Q: The target is an HRDC domain-containing protein from the Bacteroidota/Chlorobiota group.

Target sequence: MKIKVFHIRLSKEYSESDQEIINDFLKTVIVKKTTQKLISGQTNFWSILVLYDDNNNNNTKSSSGKISYEIDTELSEVERNTFETLKLWRKDKAEQLNVPSFMICHNTELITIAKEKPQKIDDLLKIKGFGEQKTVRFGDDIIALLNSIL

Starting minibinder: SMSIAELMRELKAAFYGLNPRAFRNYVYQMVRDHGLGEDDIIRLTKEYVPDYEPEDDRFFRELVREIRRELQ

A model of the two together, with the target as the first chain:
């Protein structure tokens, strides 16, 4: 959760350009809340406080060290076979737990696994979307599956 | 009694928490308290869950039909 403050001057000369700046920013983030207050003085303007989260997709350069790939990432023949095998595993696990498939793993997580080829359970923690809980619940299955694929 | 918006927010939280019982309870409330059908619930879930797969349609249809039978 992050905060940014914008000012929109009320003069005709600047109001439209100041609005464009905030509107362009809002396109790049997930807005959680906005608060505004009119500030009156020598110059009148709106002070706008925006509470937001970074967009997790293409615009965010992660410093967390976690690895991710986009859903449209090119896969080699081996990576595609691995990804399709992981999807079959996910379907079977979802049926076993009687939940929708997306409660097991996201497609981007499976693509990342197929490309990174983790060799041990702790390697899964390097993958975006894999925390301690998901790794404990599914890590053994995933590593065993990957080991069964040459 | 939760609103649909509140239920969808809690449903999203249950997805990330991997809590099947909480998830099913929210679907149950959407059917019982708001009269939502299979298509309504599938549409709302697709709106909140980008990883929705076509095979998940069958899961939701079967779940809603089960809930409706229980409510009779």
């Amino acid at each position: 959760m992050k905060i940014k403050v914008f000012h929109i001057r009320l003069s005709k000369e600047y109001s439209e350009s100041d609005q464009e700046i905030i509107n362009d920013f809002l396109k790049t983030v997930i807005v959680k809340k906005t608060t505004q207050k009119l500030i009156s003085g020598q110059t009148n303007f709106w002070s706008i406080l925006v509470l937001y989260d970074d967009n997790n997709n293409n615009n965010t350069k992660s410093s967390s060290g976690k690895i991710s790939y986009e859903i449209d990432t090119e896969l080699s023949e081996v990576e595609r076979n691995t990804f399709e095998t992981l999807k079959l595993w996910r379907k079977d696990k979802a049926e076993q737990l009687n939940v929708p498939s997306f409660m097991i793993c996201h497609n981007t997580e499976l693509i990342t696994i197929a490309k990174e080829k983790p060799q041990k359970i702790d390697d899964l923690l390097k993958i975006k979307g894999f925390g301690e809980q998901k790794t404990v619940r599914f890590g053994d299955d995933i590593i065993a599956l990957l080991n069964s694929i040459l | 009694s939760m609103s649909i918006a509140e239920l969808m927010r809690e449903l999203k939280a249950a997805f990330y928490g991997l809590n099947p019982r909480a998830f099913r309870n929210y679907v149950y409330q959407m059917v019982r308290d708001h009269g939502l059908g299979e298509d309504d619930i599938i549409r709302l879930t697709k709106e909140y869950v980008p990883d929705y797969e076509p095979e998940d349609d069958r899961f939701f249809r079967e779940l809603v039909r089960e809930i409706r039978r229980e409510l009779q």

A: None of these binders has been made or tested; all structures and binding effects are predictions.

Q: What does D56I do to the starting binder?

A: D56, in helix 4, rests against the target's P100 and F102 and hydrogen bonds to the side chain and backbone of its S101. Predicted affinity falls with isoleucine, so the start remains the running best. The variant cannot be placed reliably on the target, but leaving S101 without a polar partner is a plausible cost.

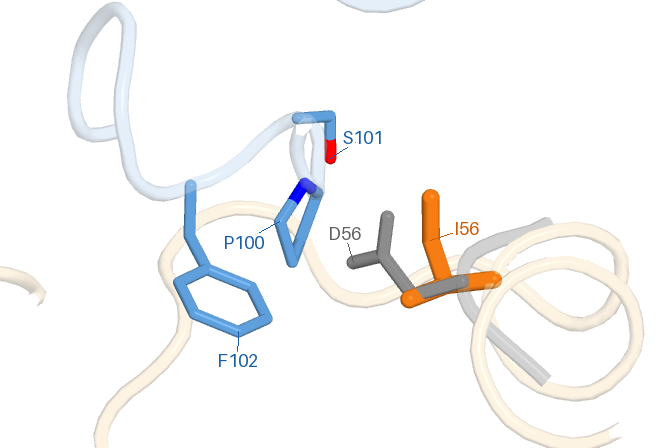
D56I beside target P100, S101 and F102, overlaid on the earlier pose, with the old side chain gray, the new one orange and target residues blue. Dashes in these pictures mark polar contacts in a single prediction; some don't hold up in repeat predictions, and the text doesn't count them.

Q: What about F59N, in the same helix?

A: F59 lies across the target's loop at N98, V99 and P100. The substitution is predicted to be damaging and is dropped. No dependable binding geometry emerges, though a small polar amide probably cannot cover the loop as the ring does.

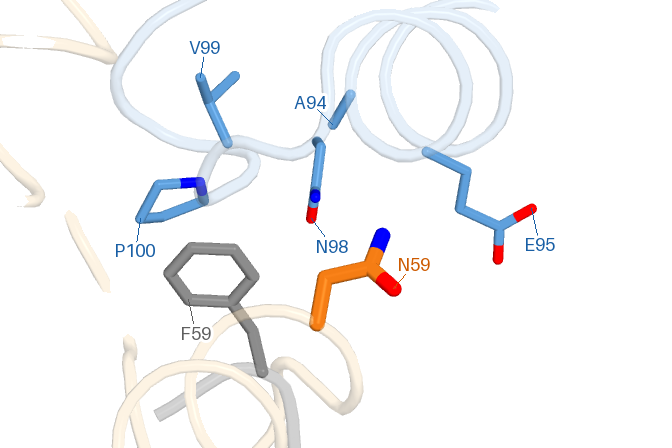
F59N overlaid on the earlier pose, with target A94, E95, N98, V99 and P100.

Q: How do R24T and E53Y fare together?

A: R24, in helix 2, touches target N98 and hydrogen bonds to its backbone. E53, in a loop, forms a salt bridge with target R90 and a hydrogen bond with N107. This design is expected to be a weaker binder and is set aside. Its placement is uncertain, and lost polar contacts at either position could be responsible.

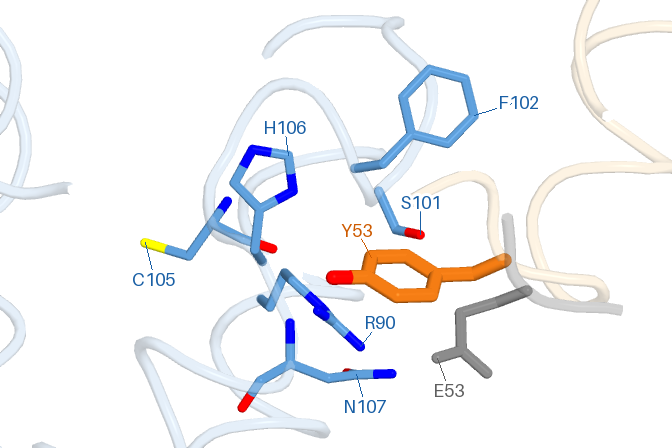
E53Y overlaid on the earlier pose, with target residues including R90 and N107.

Q: What happens with F15A?

A: F15, in helix 1, sits against the target's F102 and M103. Predicted affinity rises sharply, and this design becomes the running best. Alanine still touches both residues, while the binder's Y16 now reaches target H106, P20 reaches M103, and F23 reaches F102. The bulky ring probably props the surfaces apart, whereas a methyl group lets its neighbors settle in.

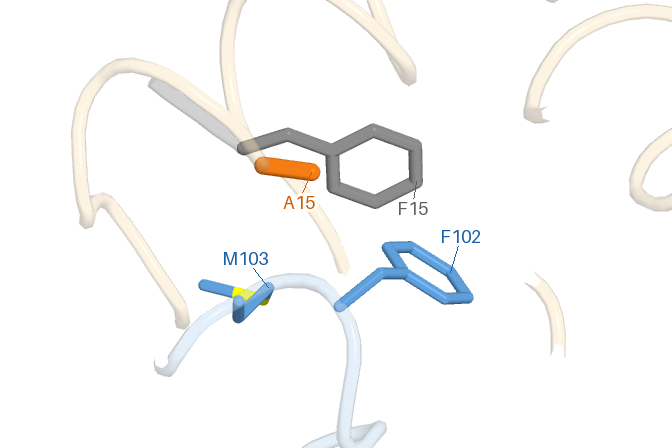
F15A beside target F102 and M103.

Q: And A15Y on that design?

A: A15 is tucked against target F102 and M103. Predicted binding is much weaker with tyrosine, so alanine stays. Y15 touches target F102 and H106 and hydrogen bonds to the histidine, but no longer meets M103. The new bond apparently cannot repay the cost of fitting a large ring here.

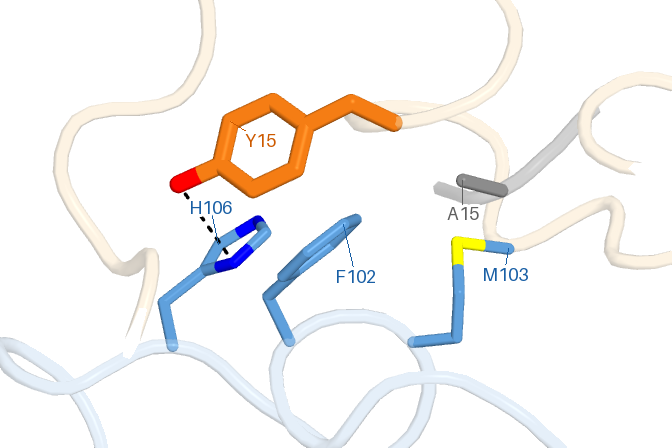
A15Y with target F102, M103 and H106.

Q: What does shortening the acid with E53D do?

A: E53 pairs with target R90 and hydrogen bonds to N107. The substitution is predicted to be advantageous and enters the running best. Aspartate keeps both partners and adds a salt bridge to target K87, while binder E55 also pairs with R90. Better charge pairing may outweigh the packing lost elsewhere on target F102 and H106.

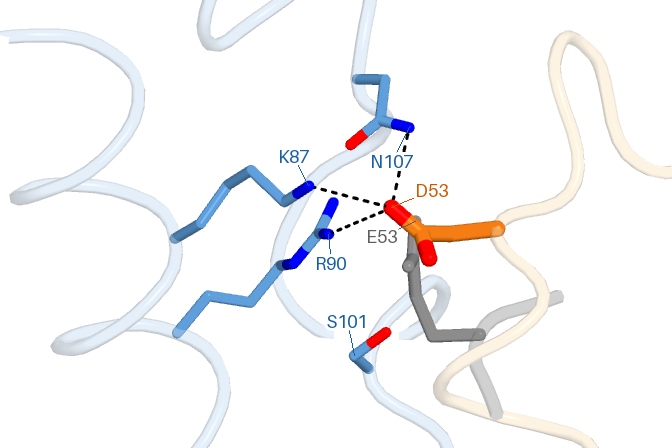
E53D with target K87, R90, S101 and N107.

Q: How about reversing a charge with E62R?

A: E62, in helix 4, has no lasting contact with the target. Predicted affinity is about the same, and the running best stands. Arginine finds no partner either, and new hydrogen bonds elsewhere, to target R137 and T108, bring no evident benefit.

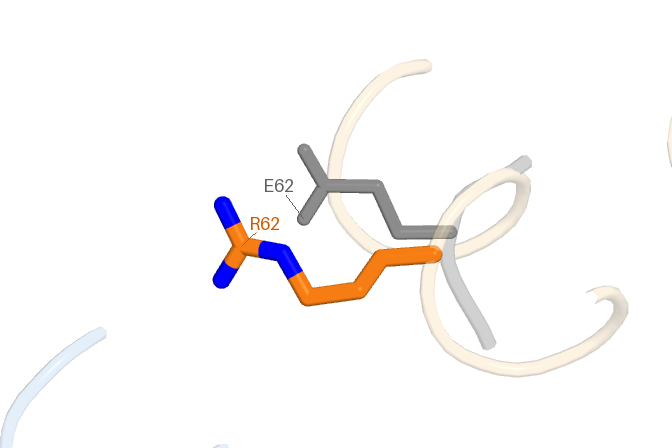
E62R, with no target residue near enough to draw.

Q: What comes of combining L18Y and D53E?

A: L18, in a loop, touches target Q133 and R137, while D53 engages target K87, R90 and N107. This design is expected to be a stronger binder and becomes the running best. Y18 lies against target M103 and R137. E53 keeps R90 and N107 but gives up K87, and the binder's A15 and Y16 regain target F102 and H106, respectively.

With glutamate restored, only L18Y separates this design from the earlier F15A design, so the gain over that one points to tyrosine. Its broad ring may suit the methionine and the long arginine side chain.

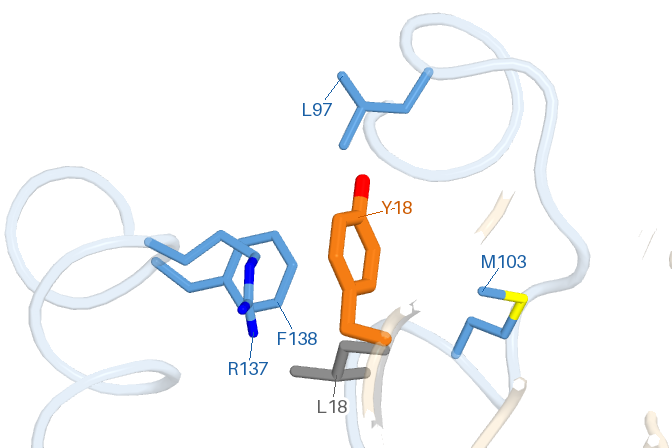
L18Y with target L97, M103, R137 and F138, the earlier binder overlaid on the new pose.

Q: What is the effect of D56T?

A: D56 sits on target P100, S101 and F102, hydrogen bonding to the serine. Threonine is predicted to be tolerated, though it is not carried forward. It keeps P100 and F102 but loses the bonds to S101, which instead bonds to binder E55. That neighbor may be compensating.

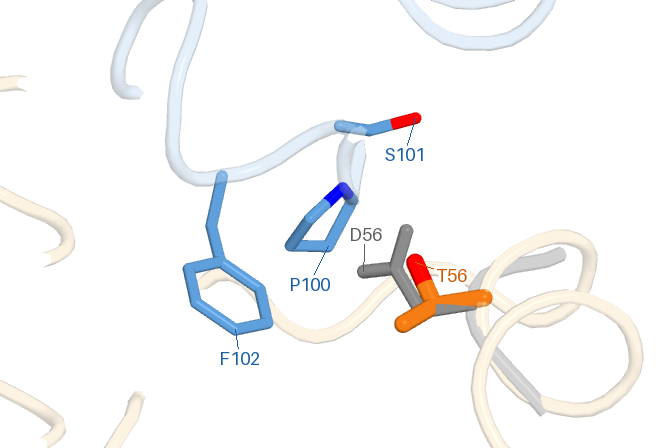
D56T against target P100, S101 and F102.

Q: And R58E?

A: R58, in helix 4, forms a salt bridge with target E95. Predicted binding hardly changes, and arginine stays. Glutamate makes no lasting target contact, which suggests that the bridge adds little, as is common for charge pairs exposed to water.

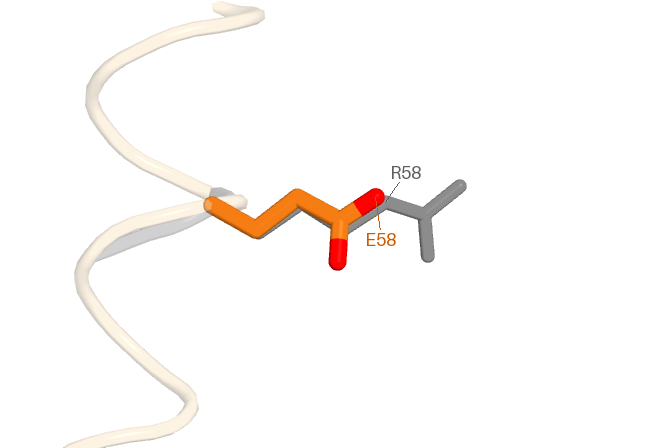
R58E in overlaid binders, with no target residue close enough to show.

Q: What follows from Y18G?

A: Y18 spans target M103 and R137. Removing its side chain is expected to hurt, so tyrosine is retained. Glycine only grazes M103. The likely cost is lost packing, perhaps together with a more flexible loop.

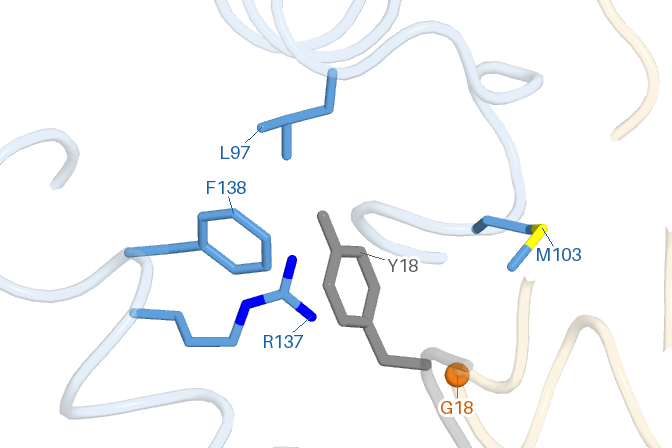
Y18G with target L97, M103, R137 and F138.

Q: How does A5E compare with the running best?

A: A5, in helix 1, does not consistently touch the target. Predicted affinity holds level, and the substitution is not kept. Glutamate also lacks a steady partner, so this position seems to lie outside the interface.

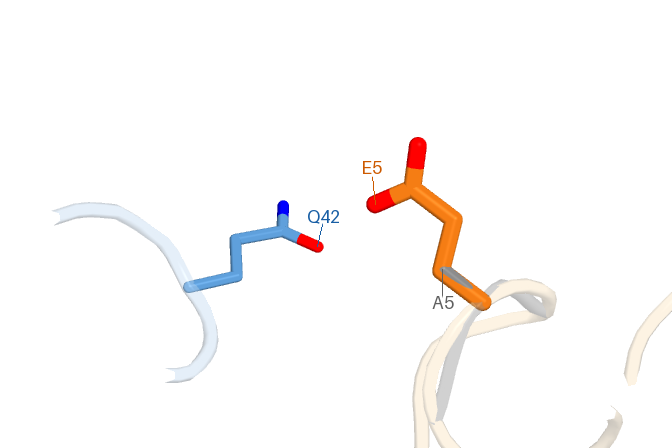
A5E in overlaid binders, with target Q42.

Q: What about A15F with Y16L?

A: In helix 1, A15 meets target F102 and M103, and Y16 leans on target H106. Predicted binding is weaker, and neither substitution is kept. F15 touches the same residues as alanine, while L16 scarcely reaches H106. Crowding at position 15 and lost packing at 16 are both plausible, and this design cannot separate them.

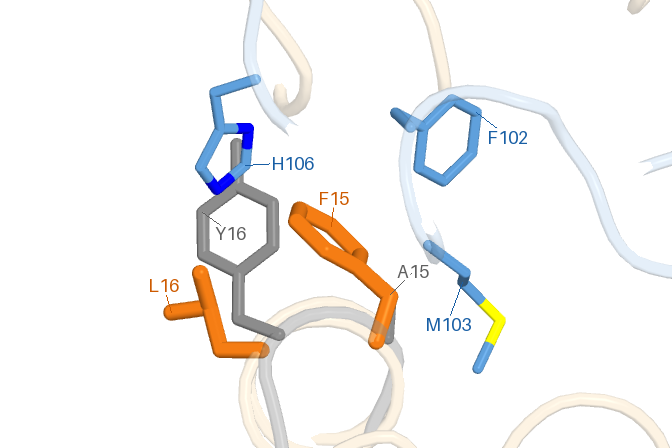
A15F and Y16L in overlaid binders, with target F102, M103 and H106.

Q: How does D56P fare?

A: D56 hydrogen bonds to target S101 while touching P100 and F102. Proline is predicted to be damaging, leaving the running best as it is. It preserves the P100 and F102 contacts, but its side chain cannot bond to S101 and, unlike with threonine, no neighbor steps in. Binder R58 also loses target E95. The unpartnered serine may explain the result, and proline could additionally disturb helix 4.

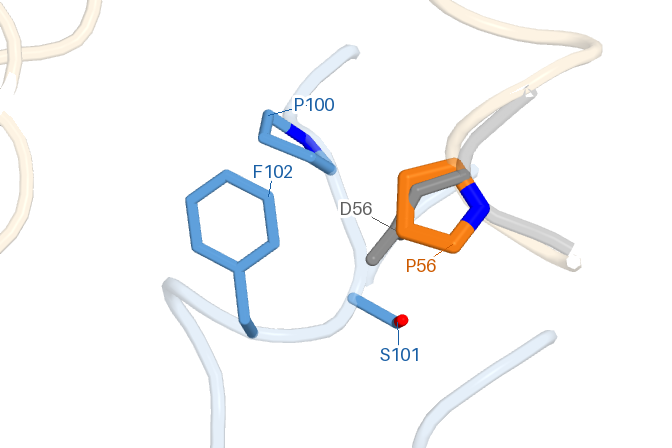
D56P in overlaid binders, with target P100, S101 and F102.

Q: What does M2K do?

A: M2 lies in the loop at the binder's N terminus, without a regular target partner. Lysine is predicted to be tolerated but is not adopted. It too makes no steady contact, which fits the lack of effect.

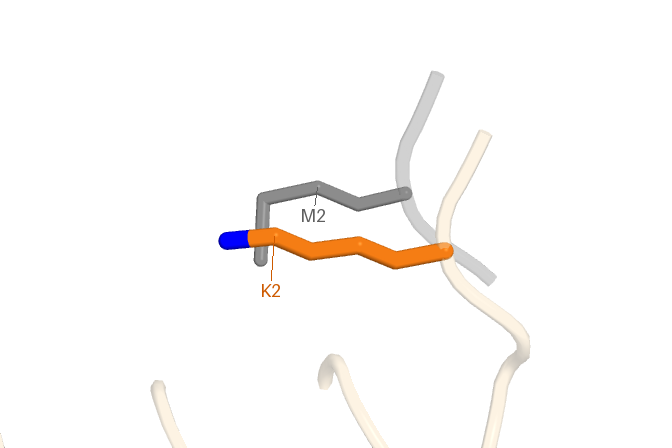
M2K, with no target residue within drawing range.

Q: And A15L?

A: A15 nestles against target F102 and M103. Predicted affinity falls steeply, so alanine remains. Leucine touches both residues, but binder F23 loses target F102 and binder R58 loses target E95. Being hydrophobic is apparently not enough here, since extra bulk seems to displace other contacts.

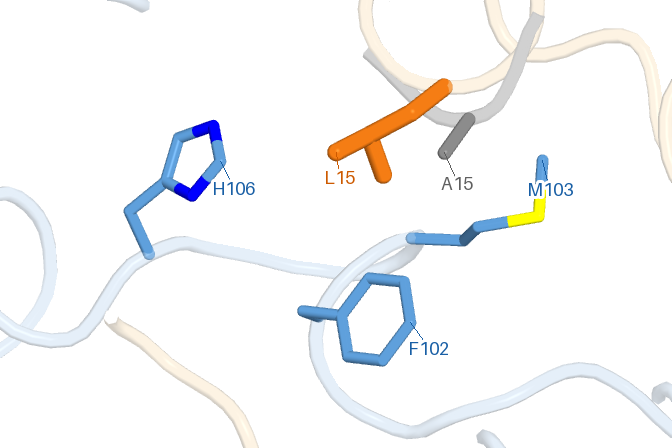
A15L in overlaid binders, with target F102, M103 and H106.

Q: What happens with R24K?

A: R24 donates a hydrogen bond to the backbone of target N98. The design is expected to bind about equally well, and the running best keeps arginine. Lysine makes the same bond, so either long, positive donor seems to serve. The bridge from binder R58 to target E95 disappears without apparent cost.

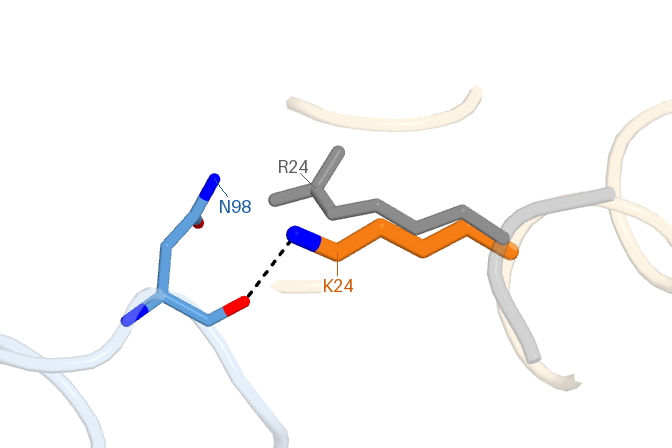
R24K beside target N98.

Q: What if R24K comes with E47Y?

A: R24 bonds to the backbone of target N98, whereas E47, in helix 3, has no stable target contact. Predicted binding is essentially unchanged, and the pair is not carried forward. Lysine again preserves the bond, and tyrosine finds nothing to hold consistently.

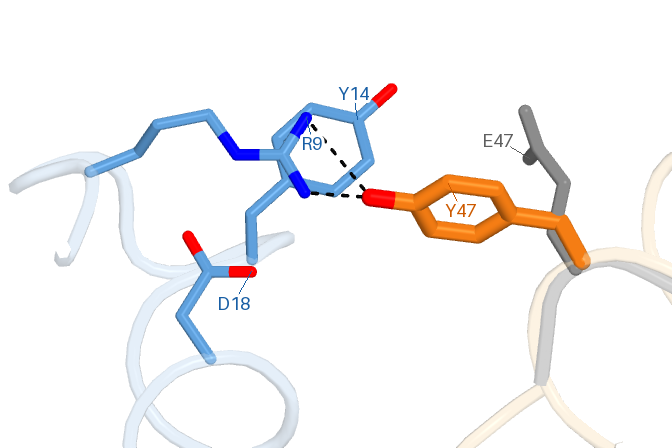
E47Y in overlaid binders, with target R9, Y14 and D18.

Q: How do A15M and D56M fare together?

A: A15 touches target F102 and M103, and D56 holds the target's P100 to F102 stretch, with hydrogen bonds to S101. The pair is expected to hurt greatly and is discarded. M15 keeps alanine's partners, but M56 touches only F102. The binder shifts: its F23 leaves target P100, and its T45 and V49 leave F102, while new contacts form with target N107, T108 and F138. Bulk at 15 and lost hydrogen bonds at 56 could both contribute, in unknown shares.

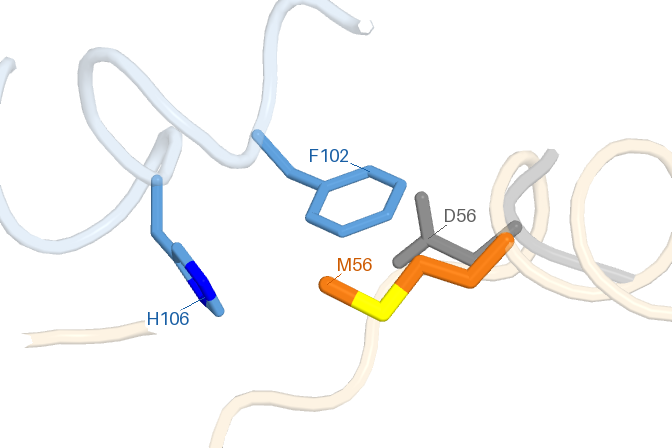
D56M in overlaid binders, with target F102 and H106.

Q: Which design ranks highest overall?

A: It is the one carrying F15A and L18Y, with the starting glutamate at position 53. Its predicted binding is far stronger than the start's, and its interface is modelled with confidence.

Its sequence: SMSIAELMRELKAAAYGYNPRAFRNYVYQMVRDHGLGEDDIIRLTKEYVPDYEPEDDRFFRELVREIRRELQ

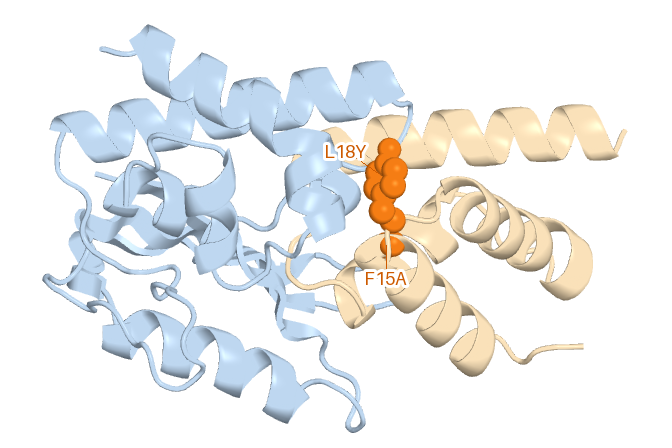
The whole final complex, with the target pale blue, the binder pale orange and side chains that differ from the start as orange spheres.

Q: What does this target want from a binder?

A: The predictions favor a close hydrophobic fit around the target's V99, P100, F102 and M103. Binder position 15 does best as alanine, with phenylalanine, tyrosine and leucine all strongly disfavored. Large rings suit other places: tyrosine at 18, against target M103 and R137, and phenylalanine at 59, over target N98 to P100. The binder's P20, F23, T45, V49, Y52 and F60 complete this surface, though no design varies them.

Around that core, the predictions favor a hydrogen-bond partner for target S101, supplied by binder D56 or by E55 when 56 is threonine. They also support an acid at 53 facing target R90 and N107, and arginine or lysine at 24 for the backbone of target N98, although these two features are only ever removed together. The substitutions at binder positions 2, 5, 47, 58 and 62 make little predicted difference. The changes to avoid are bulk at 15, glycine at 18, a small polar residue at 59, and nonpolar residues at 56 that leave target S101 without a partner.